# Shaping an antibody against ribosomal protein uS17

The target is uS17 from Marinomonas sp., a protein of the small ribosomal subunit. The site considered here consists mostly of beta strands, with a few adjoining loop residues.

Target sequence: MAETKARIATGKVVSDKMDKTITVLVERTEKHPLYGKFIRRSTKLHAHDENNECQIGDLVKVVETRPYSKSKTWKLVQVVEKAAAV

The binder is an antibody Fv with a heavy chain (HC) and a light chain (LC), each numbered sequentially rather than by an antibody convention.

Starting design: VH: QVQLQQSGPRLVRPSQTLSLTCAISGDSISSSLVGWSWIRQSPSRGLEWLGRTAYLFKFYNDYAVSVKSRITVNPDTSRNQFTLQLNSVTPEDTALYYCARAIITIETIDHEAMDYWGQGTLVTVSS VL: QSALTQPASVSGSPGQSITISCTGTSSNIGKDLYVNWYQQHPDKAPKVLLYEDSKRASGVSSRFSGSKSGNTASLTISGLQAEDQADYHCSSYDLNSNWVFGGGTKLTVL

Co-folded model of the target and the binder:
Amino acid sequence: MAETKARIATGKVVSDKMDKTITVLVERTEKHPLYGKFIRRSTKLHAHDENNECQIGDLVKVVETRPYSKSKTWKLVQVVEKAAAV
Amino acid sequence: QVQLQQSGPRLVRPSQTLSLTCAISGDSISSSLVGWSWIRQSPSRGLEWLGRTAYLFKFYNDYAVSVKSRITVNPDTSRNQFTLQLNSVTPEDTALYYCARAIITIETIDHEAMDYWGQGTLVTVSS
Amino acid sequence: QSALTQPASVSGSPGQSITISCTGTSSNIGKDLYVNWYQQHPDKAPKVLLYEDSKRASGVSSRFSGSKSGNTASLTISGLQAEDQADYHCSSYDLNSNWVFGGGTKLTVL
Repeated sequence: MAETKARIATGKVVSDKMDKTITVLVERTEKHPLYGKFIRRSTKLHAHDENNECQIGDLVKVVETRPYSKSKTWKLVQVVEKAAAV
Repeated sequence: QVQLQQSGPRLVRPSQTLSLTCAISGDSISSSLVGWSWIRQSPSRGLEWLGRTAYLFKFYNDYAVSVKSRITVNPDTSRNQFTLQLNSVTPEDTALYYCARAIITIETIDHEAMDYWGQGTLVTVSS
Repeated sequence: QSALTQPASVSGSPGQSITISCTGTSSNIGKDLYVNWYQQHPDKAPKVLLYEDSKRASGVSSRFSGSKSGNTASLTISGLQAEDQADYHCSSYDLNSNWVFGGGTKLTVL
């Protein structure tokens, strides 16, 4: 683990089924190394939600942190926009 | 190449809404990897980031905690511009207001560096 | 109070090196979040000098360098020139307050 910098990501909550755990879908645009065109990529992150304040569809910020578990290395920073009710 | 041109009134009375516009040339408001920010500067508080609009799944807004209850940043794709609305202003909102383009790194969407700035608009809030 | 603390002023003579500090807390710089540096000449908008702690923006001289350790980021200007006389601002993300700036440092070249 040579990386020393905390990173922040913004994405949409796609799962909140586990206690204090959300799955966040982060989309980004990358330049394809061979073809030179921009392509869309997505990554799922597992983040700690201490107070269970998120629901599916929320737009959230998460920060990279020391692992809470093997696959949960992110933590909720804030809910940027709540999912629409209805 | 990229240019940000600001417009809007320079005097606003207390309790009214401060409204400024930033027109973009040389880039698109819906470009990926960028955000469109408002920053203000005063002698007493220095530079203050106010908020940003950016396109991810849709346009989303993010605001400084200190103004979150009073601020709206609105993108306008048809005019390639974005606006600042700050409600219920007081003399403490007197400042030089800038718009800026924020570069978002490809791996972390919220790491922002403002590489192009508007010319600034001095807004005075006074009775 | 600014979330990031900078000295109010720094001075140096042409050809010298100077360093401007930017001290934060464990919710920003101490969390190893990125620091940006801006140069602002009188009556002009800020101009980005460094981003991601130490990467120089396009067209910025290699005389400008950045470092970060613990809660403190530093901007170093070597080979000081008259044109370097300006205000310098640091910025970082803060987990509690969103994006924050330092109070700014006025550099005087004597």

All structures and effects on binding described here are computed predictions, not laboratory measurements. Each design is made from, and compared with, the best so far, called the working design.

## 1. What does HC I106→S + D110→T + H111→G do?

These residues lie in CDR-H3, the third HC binding loop. Their original contacts are unknown, since the starting design has no reliable placement on the target.

The variant scores just as poorly as the start and is set aside. Trimming side chains and removing a negative charge leaves the placement unresolved.

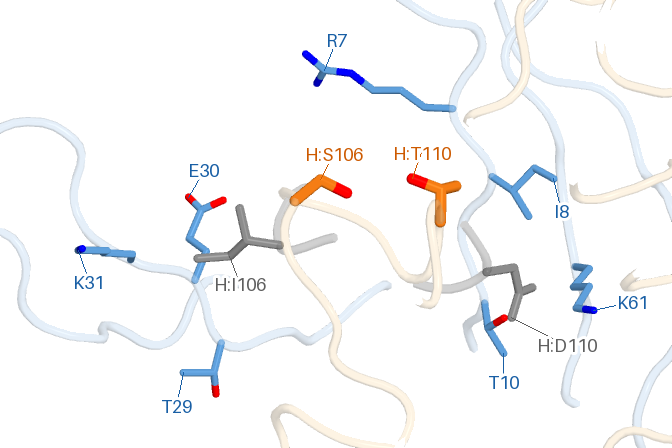
HC D110→T and I106→S near target R7, I8, T10 and T29, with old side chains in gray, new ones in orange and target residues in blue. Only one of the repeated predictions is pictured each time, with dashes for its possible hydrogen bonds; the discussion ignores those that don't recur across predictions.

## 2. How does HC D110→T + LC D32→W + LC L33→F fare?

This design removes two negative charges and puts two aromatic rings into CDR-L1, again with no known contacts beforehand.

Predicted binding is equally poor, and the start remains the working design. The added hydrophobic surface finds no dependable partner.

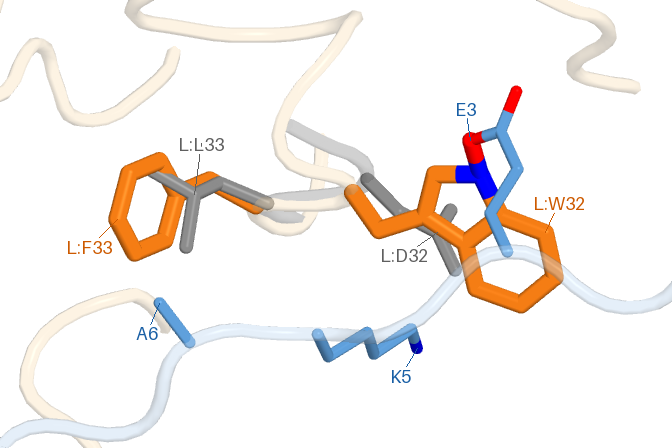
LC D32→W and L33→F beside target E3, K5 and A6, with the old binder overlaid on the new pose.

## 3. What comes of HC F57→Y + I106→L + T108→S?

These conservative replacements add a hydroxyl in CDR-H2 and reshape two CDR-H3 side chains, none with an established target partner.

The design scores level with the start and is not kept. How it would sit on uS17 remains uncertain.

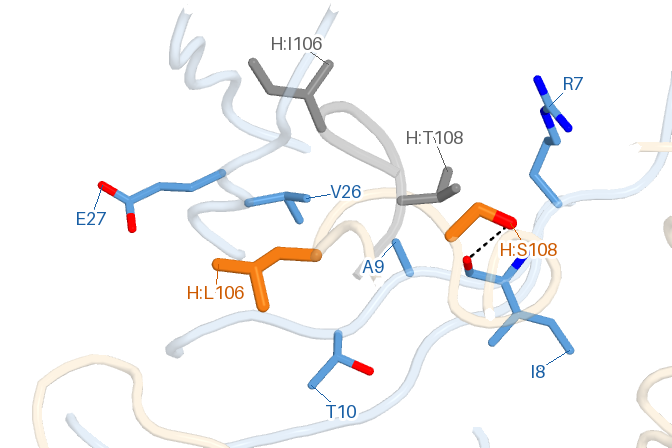
HC I106→L and T108→S with target R7 to T10, V26 and E27, the old binder superimposed on the new pose.

## 4. What happens with HC I106→L + LC D32→H + LC L95→W?

Histidine replaces aspartate in CDR-L1, tryptophan enlarges CDR-L3, and leucine shifts a branch point in CDR-H3. The old residues have no trustworthy contacts to compare.

Predicted binding stays as poor as before. No convincing interface forms, so the starting design remains in place.

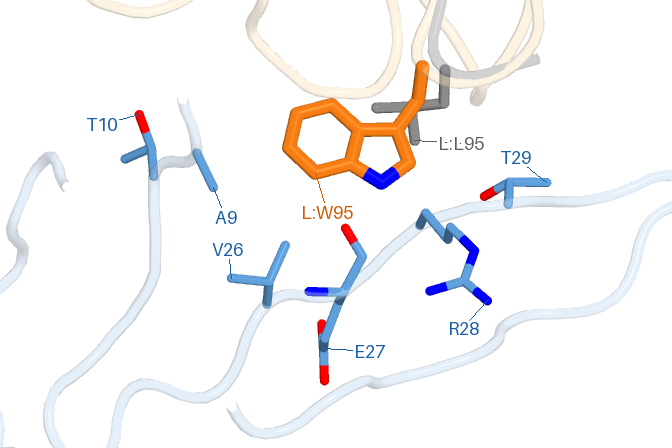
LC L95→W near target A9, T10 and V26 to T29, with the old binder overlaid on the new pose.

## 5. What does LC D32→G do?

The same CDR-L1 aspartate, with no established contact, now loses its side chain altogether.

This design scores far above the start and becomes the working design. The antibody takes a defined position, with the LC G32 backbone hydrogen bonding to the backbone of target A6. Glycine probably supplies the room or flexibility for the loop to approach that strand closely.

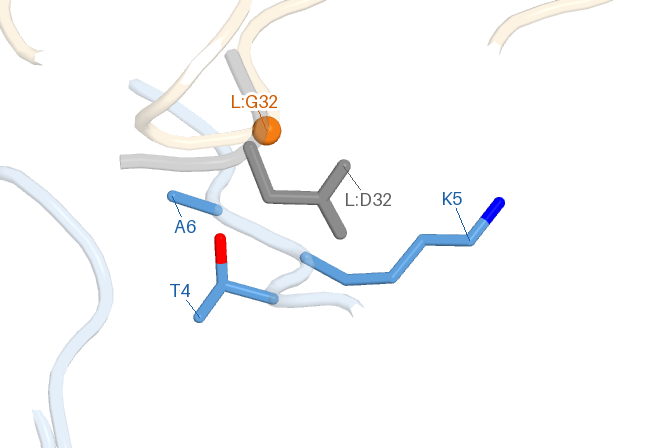
LC D32→G beside target T4, K5 and A6.

## 6. How does HC L33→N fare?

In CDR-H1, HC L33 rests against target T29. Asparagine is similar in size but polar.

Predicted binding is essentially unchanged, and the working design keeps leucine. The asparagine only grazes target T29, which suggests that the leucine's packing contributes little here.

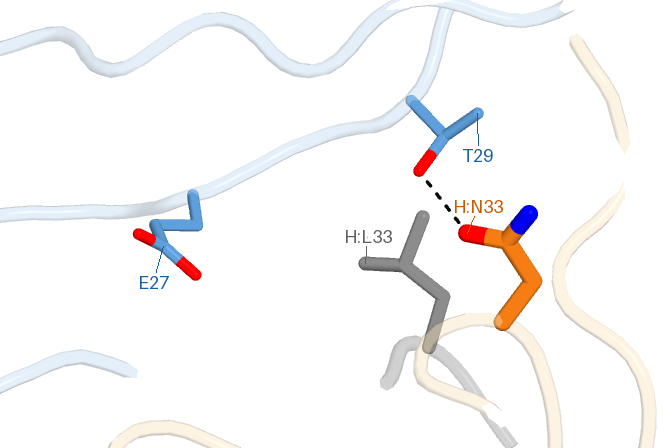
HC L33→N with target E27 and T29.

## 7. What comes of HC I109→S?

HC I109, in CDR-H3, lies against target R7. Serine removes most of its hydrophobic bulk.

The two designs score about the same, so isoleucine stays. Serine still meets target R7. Elsewhere, the HC gains packing on target R28, T29 and E30, while HC L56 loses it on target T10. A large side chain seems unnecessary at this position.

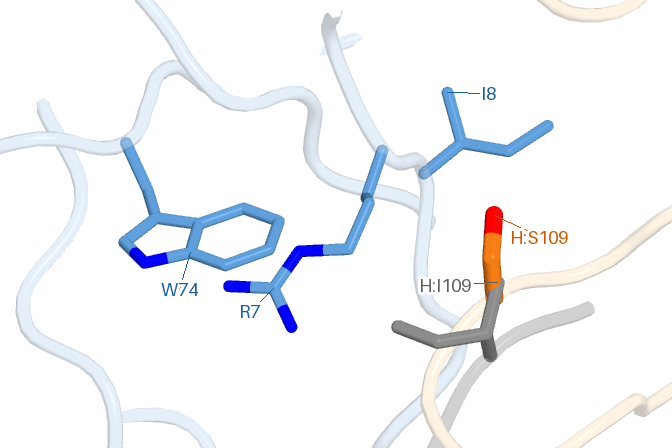
HC I109→S near target R7, I8 and W74.

## 8. What happens with HC K58→R + LC K31→Y + LC Y93→F?

HC K58, in CDR-H2, has no consistent target contact. LC K31, in CDR-L1, merely brushes target T4, K5, A6 and V63. LC Y93, in CDR-L3, sits against target I8, K61 and V77.

Predicted binding is slightly stronger, and all three replacements enter the working design. HC R58 lies along target L59 and hydrogen bonds to the backbone of target G57. LC Y31 covers target A6 and V63 and bonds to the backbone of target E64. LC F93 keeps its predecessor's partners, although LC L95 loses its packing with target V77.

The new arginine and tyrosine each combine packing with a polar tip, a plausible source of the gain, but their effects are not separated.

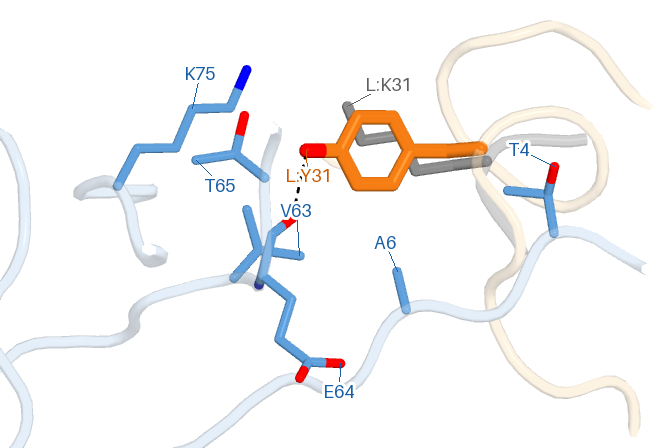
LC K31→Y among target A6, V63, E64 and nearby residues.

## 9. What does LC F93→Y do?

This restores the hydroxyl on the ring facing target I8, K61 and V77.

The design scores about level, and phenylalanine is retained. Tyrosine touches the same residues, while some HC contacts shift around target E27 and R40. Either ring appears to suit this spot, so the previous gain more likely comes from HC R58, LC Y31 or both.

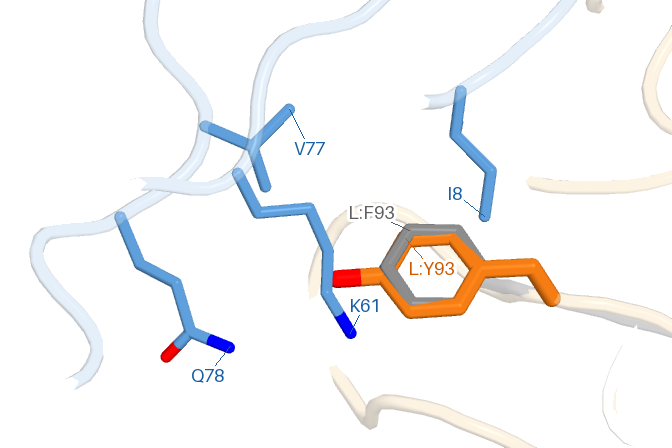
LC F93→Y with target I8, K61, V77 and Q78.

## 10. How does LC G32→Q + L33→W + N98→T fare?

LC G32 bonds to the backbone of target A6, and LC L33 packs against that same alanine. In CDR-L3, LC N98 hydrogen bonds to target K61.

Predicted binding is far weaker, and the replacements are dropped. The antibody can no longer be placed reliably. Two larger side chains may crowd CDR-L1 away from the strand, but disrupting the bond to target K61 could also matter.

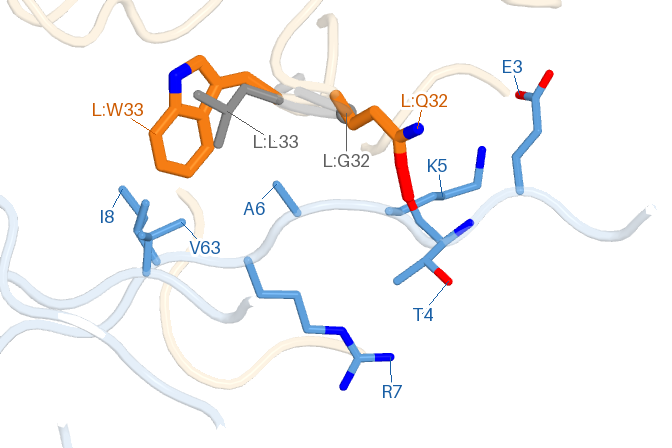
LC L33→W and G32→Q beside target E3 to I8 and V63.

## 11. What comes of LC G32→S?

Here only the glycine bonded to target A6 changes, acquiring a short polar side chain.

There is little difference in predicted binding, and glycine stays. Serine preserves the backbone bond and adds one to the backbone of target T4. Some HC contacts rearrange, including loss of the HC R58 bond to target G57.

Small size may therefore matter more than glycine's special flexibility. Designs with aspartate, tryptophan, histidine or glutamine here all fare poorly, though the last three carry other replacements too.

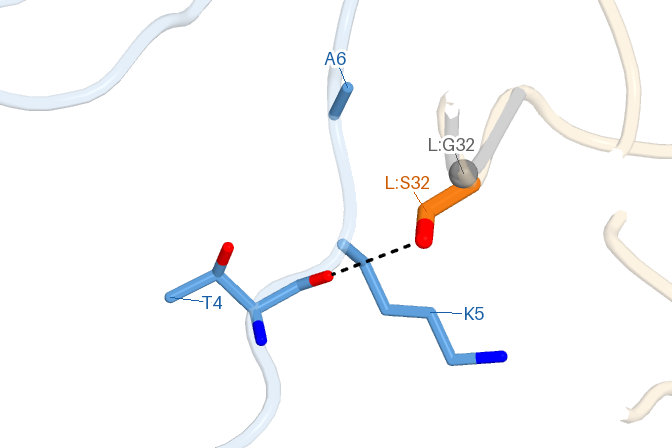
LC G32→S next to target T4, K5 and A6.

## 12. What happens with HC L33→N in the current working design?

HC L33 still rests on target T29. This repeats the replacement from design 6, now alongside those from design 8.

It scores above the working design and is carried forward. HC N33 hydrogen bonds to the backbone of target T29, and neighboring HC S32 also bonds to that threonine. HC T108 gains packing on target V26, as does LC Y34 on target R7.

Asparagine seems to help when positioned to form its hydrogen bond. The intervening replacements may adjust that geometry, although the contacts do not show how.

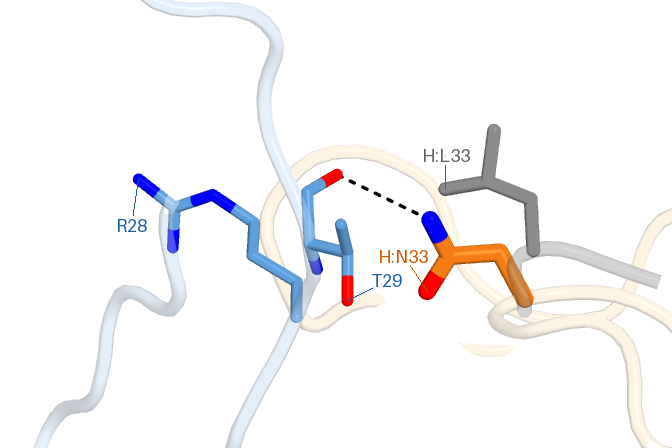
HC L33→N beside target R28 and T29.

## 13. What does HC F57→Y do?

This CDR-H2 phenylalanine lies against target K12, L25 and E27. Tyrosine adds only a hydroxyl.

Predicted binding is weaker, so phenylalanine remains. Tyrosine hydrogen bonds to target E27 but trades contact with target L25 for L59. HC L56 loses its packing on target T10, and HC R58 gives up target G57 and L59 while gaining a salt bridge to E81. Accommodating the hydroxyl probably shifts the loop, costing more than the new contacts return.

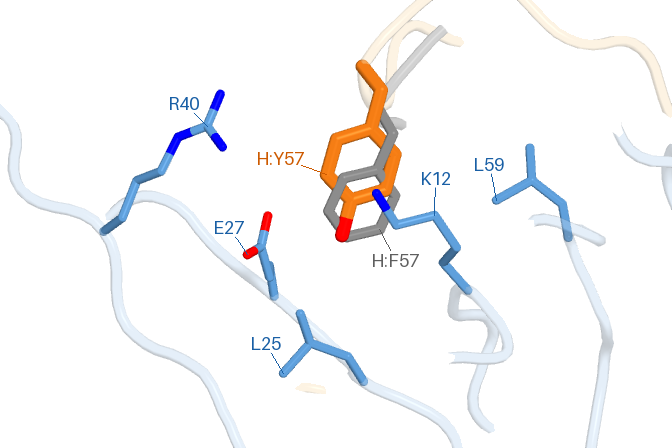
HC F57→Y among target K12, L25, E27, R40 and L59.

## 14. How does HC L56→S + HC T105→D + LC Y31→L fare?

HC L56, in CDR-H2, rests on target T10, while HC T105, in CDR-H3, skims target E27 and R28. LC Y31 covers target A6 and V63 and bonds to the E64 backbone.

The variant scores far below the working design and is discarded. HC S56 and LC L31 make only glancing contact, and the bond to target E64 disappears. HC D105 packs against target R28, but HC E107 now sits near the similarly negative target E30. HC Y60 and D62 also lose packing on target E81 and V80, respectively. Lost packing and charge repulsion could both contribute, and no single replacement can be blamed.

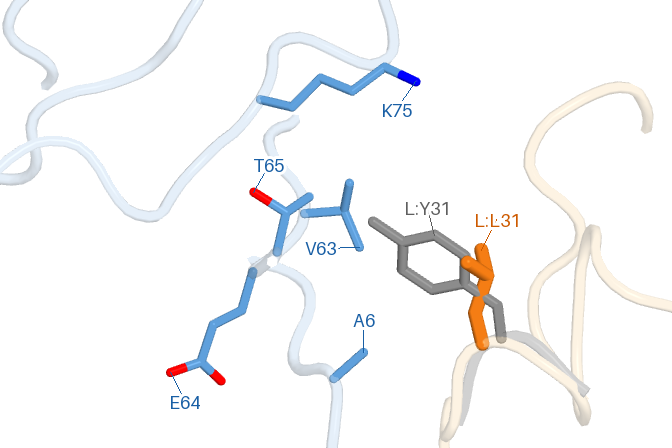
LC Y31→L with target A6, V63, E64, T65 and K75.

## What does uS17 want from a binder?

Design 12 is the best of the series, combining HC L33→N + K58→R with LC K31→Y + D32→G + Y93→F. Its predicted binding is far stronger than the start's, and its interface is modelled with moderate confidence.

Final design: VH: QVQLQQSGPRLVRPSQTLSLTCAISGDSISSSNVGWSWIRQSPSRGLEWLGRTAYLFRFYNDYAVSVKSRITVNPDTSRNQFTLQLNSVTPEDTALYYCARAIITIETIDHEAMDYWGQGTLVTVSS VL: QSALTQPASVSGSPGQSITISCTGTSSNIGYGLYVNWYQQHPDKAPKVLLYEDSKRASGVSSRFSGSKSGNTASLTISGLQAEDQADYHCSSFDLNSNWVFGGGTKLTVL

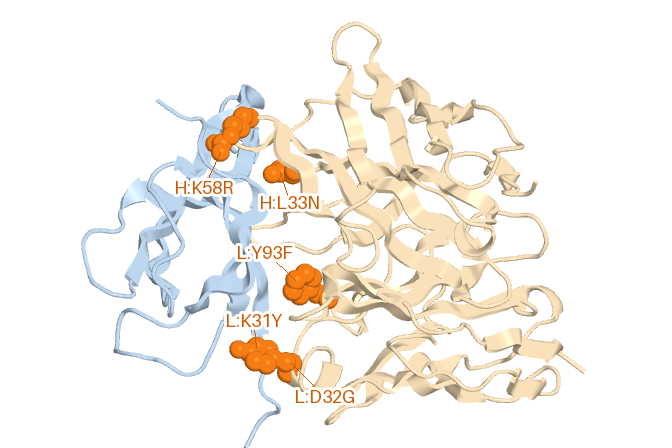
The final complex, with the target in pale blue, the binder in pale orange and side chains that differ from the start as orange spheres.

The predictions favor close backbone contact along target A6 to T10. LC G32 pairs with target A6, while HC D110 pairs with target I8 and also bonds to T10. The clearest preference is for a small residue, glycine or serine, at LC 32.

Around that strand, they favor aromatic packing: phenylalanine at HC 57 against target K12, L25 and E27, and either phenylalanine or tyrosine at LC 93 against target I8, K61 and V77. They also favor side chains that reach target backbone, namely HC N33, HC R58 and LC Y31. The asparagine's benefit depends on context, and the other two are supported only jointly. HC D62 and LC N98 engage target K61 in the model, though neither is tested alone.

The predictions argue against aspartate, and probably bulky residues, at LC 32, and against tyrosine at HC 57. They also disfavor shrinking HC L56 and LC Y31 while adding an acid at HC 105. On this surface, a new hydrogen bond appears most useful when the surrounding packing survives.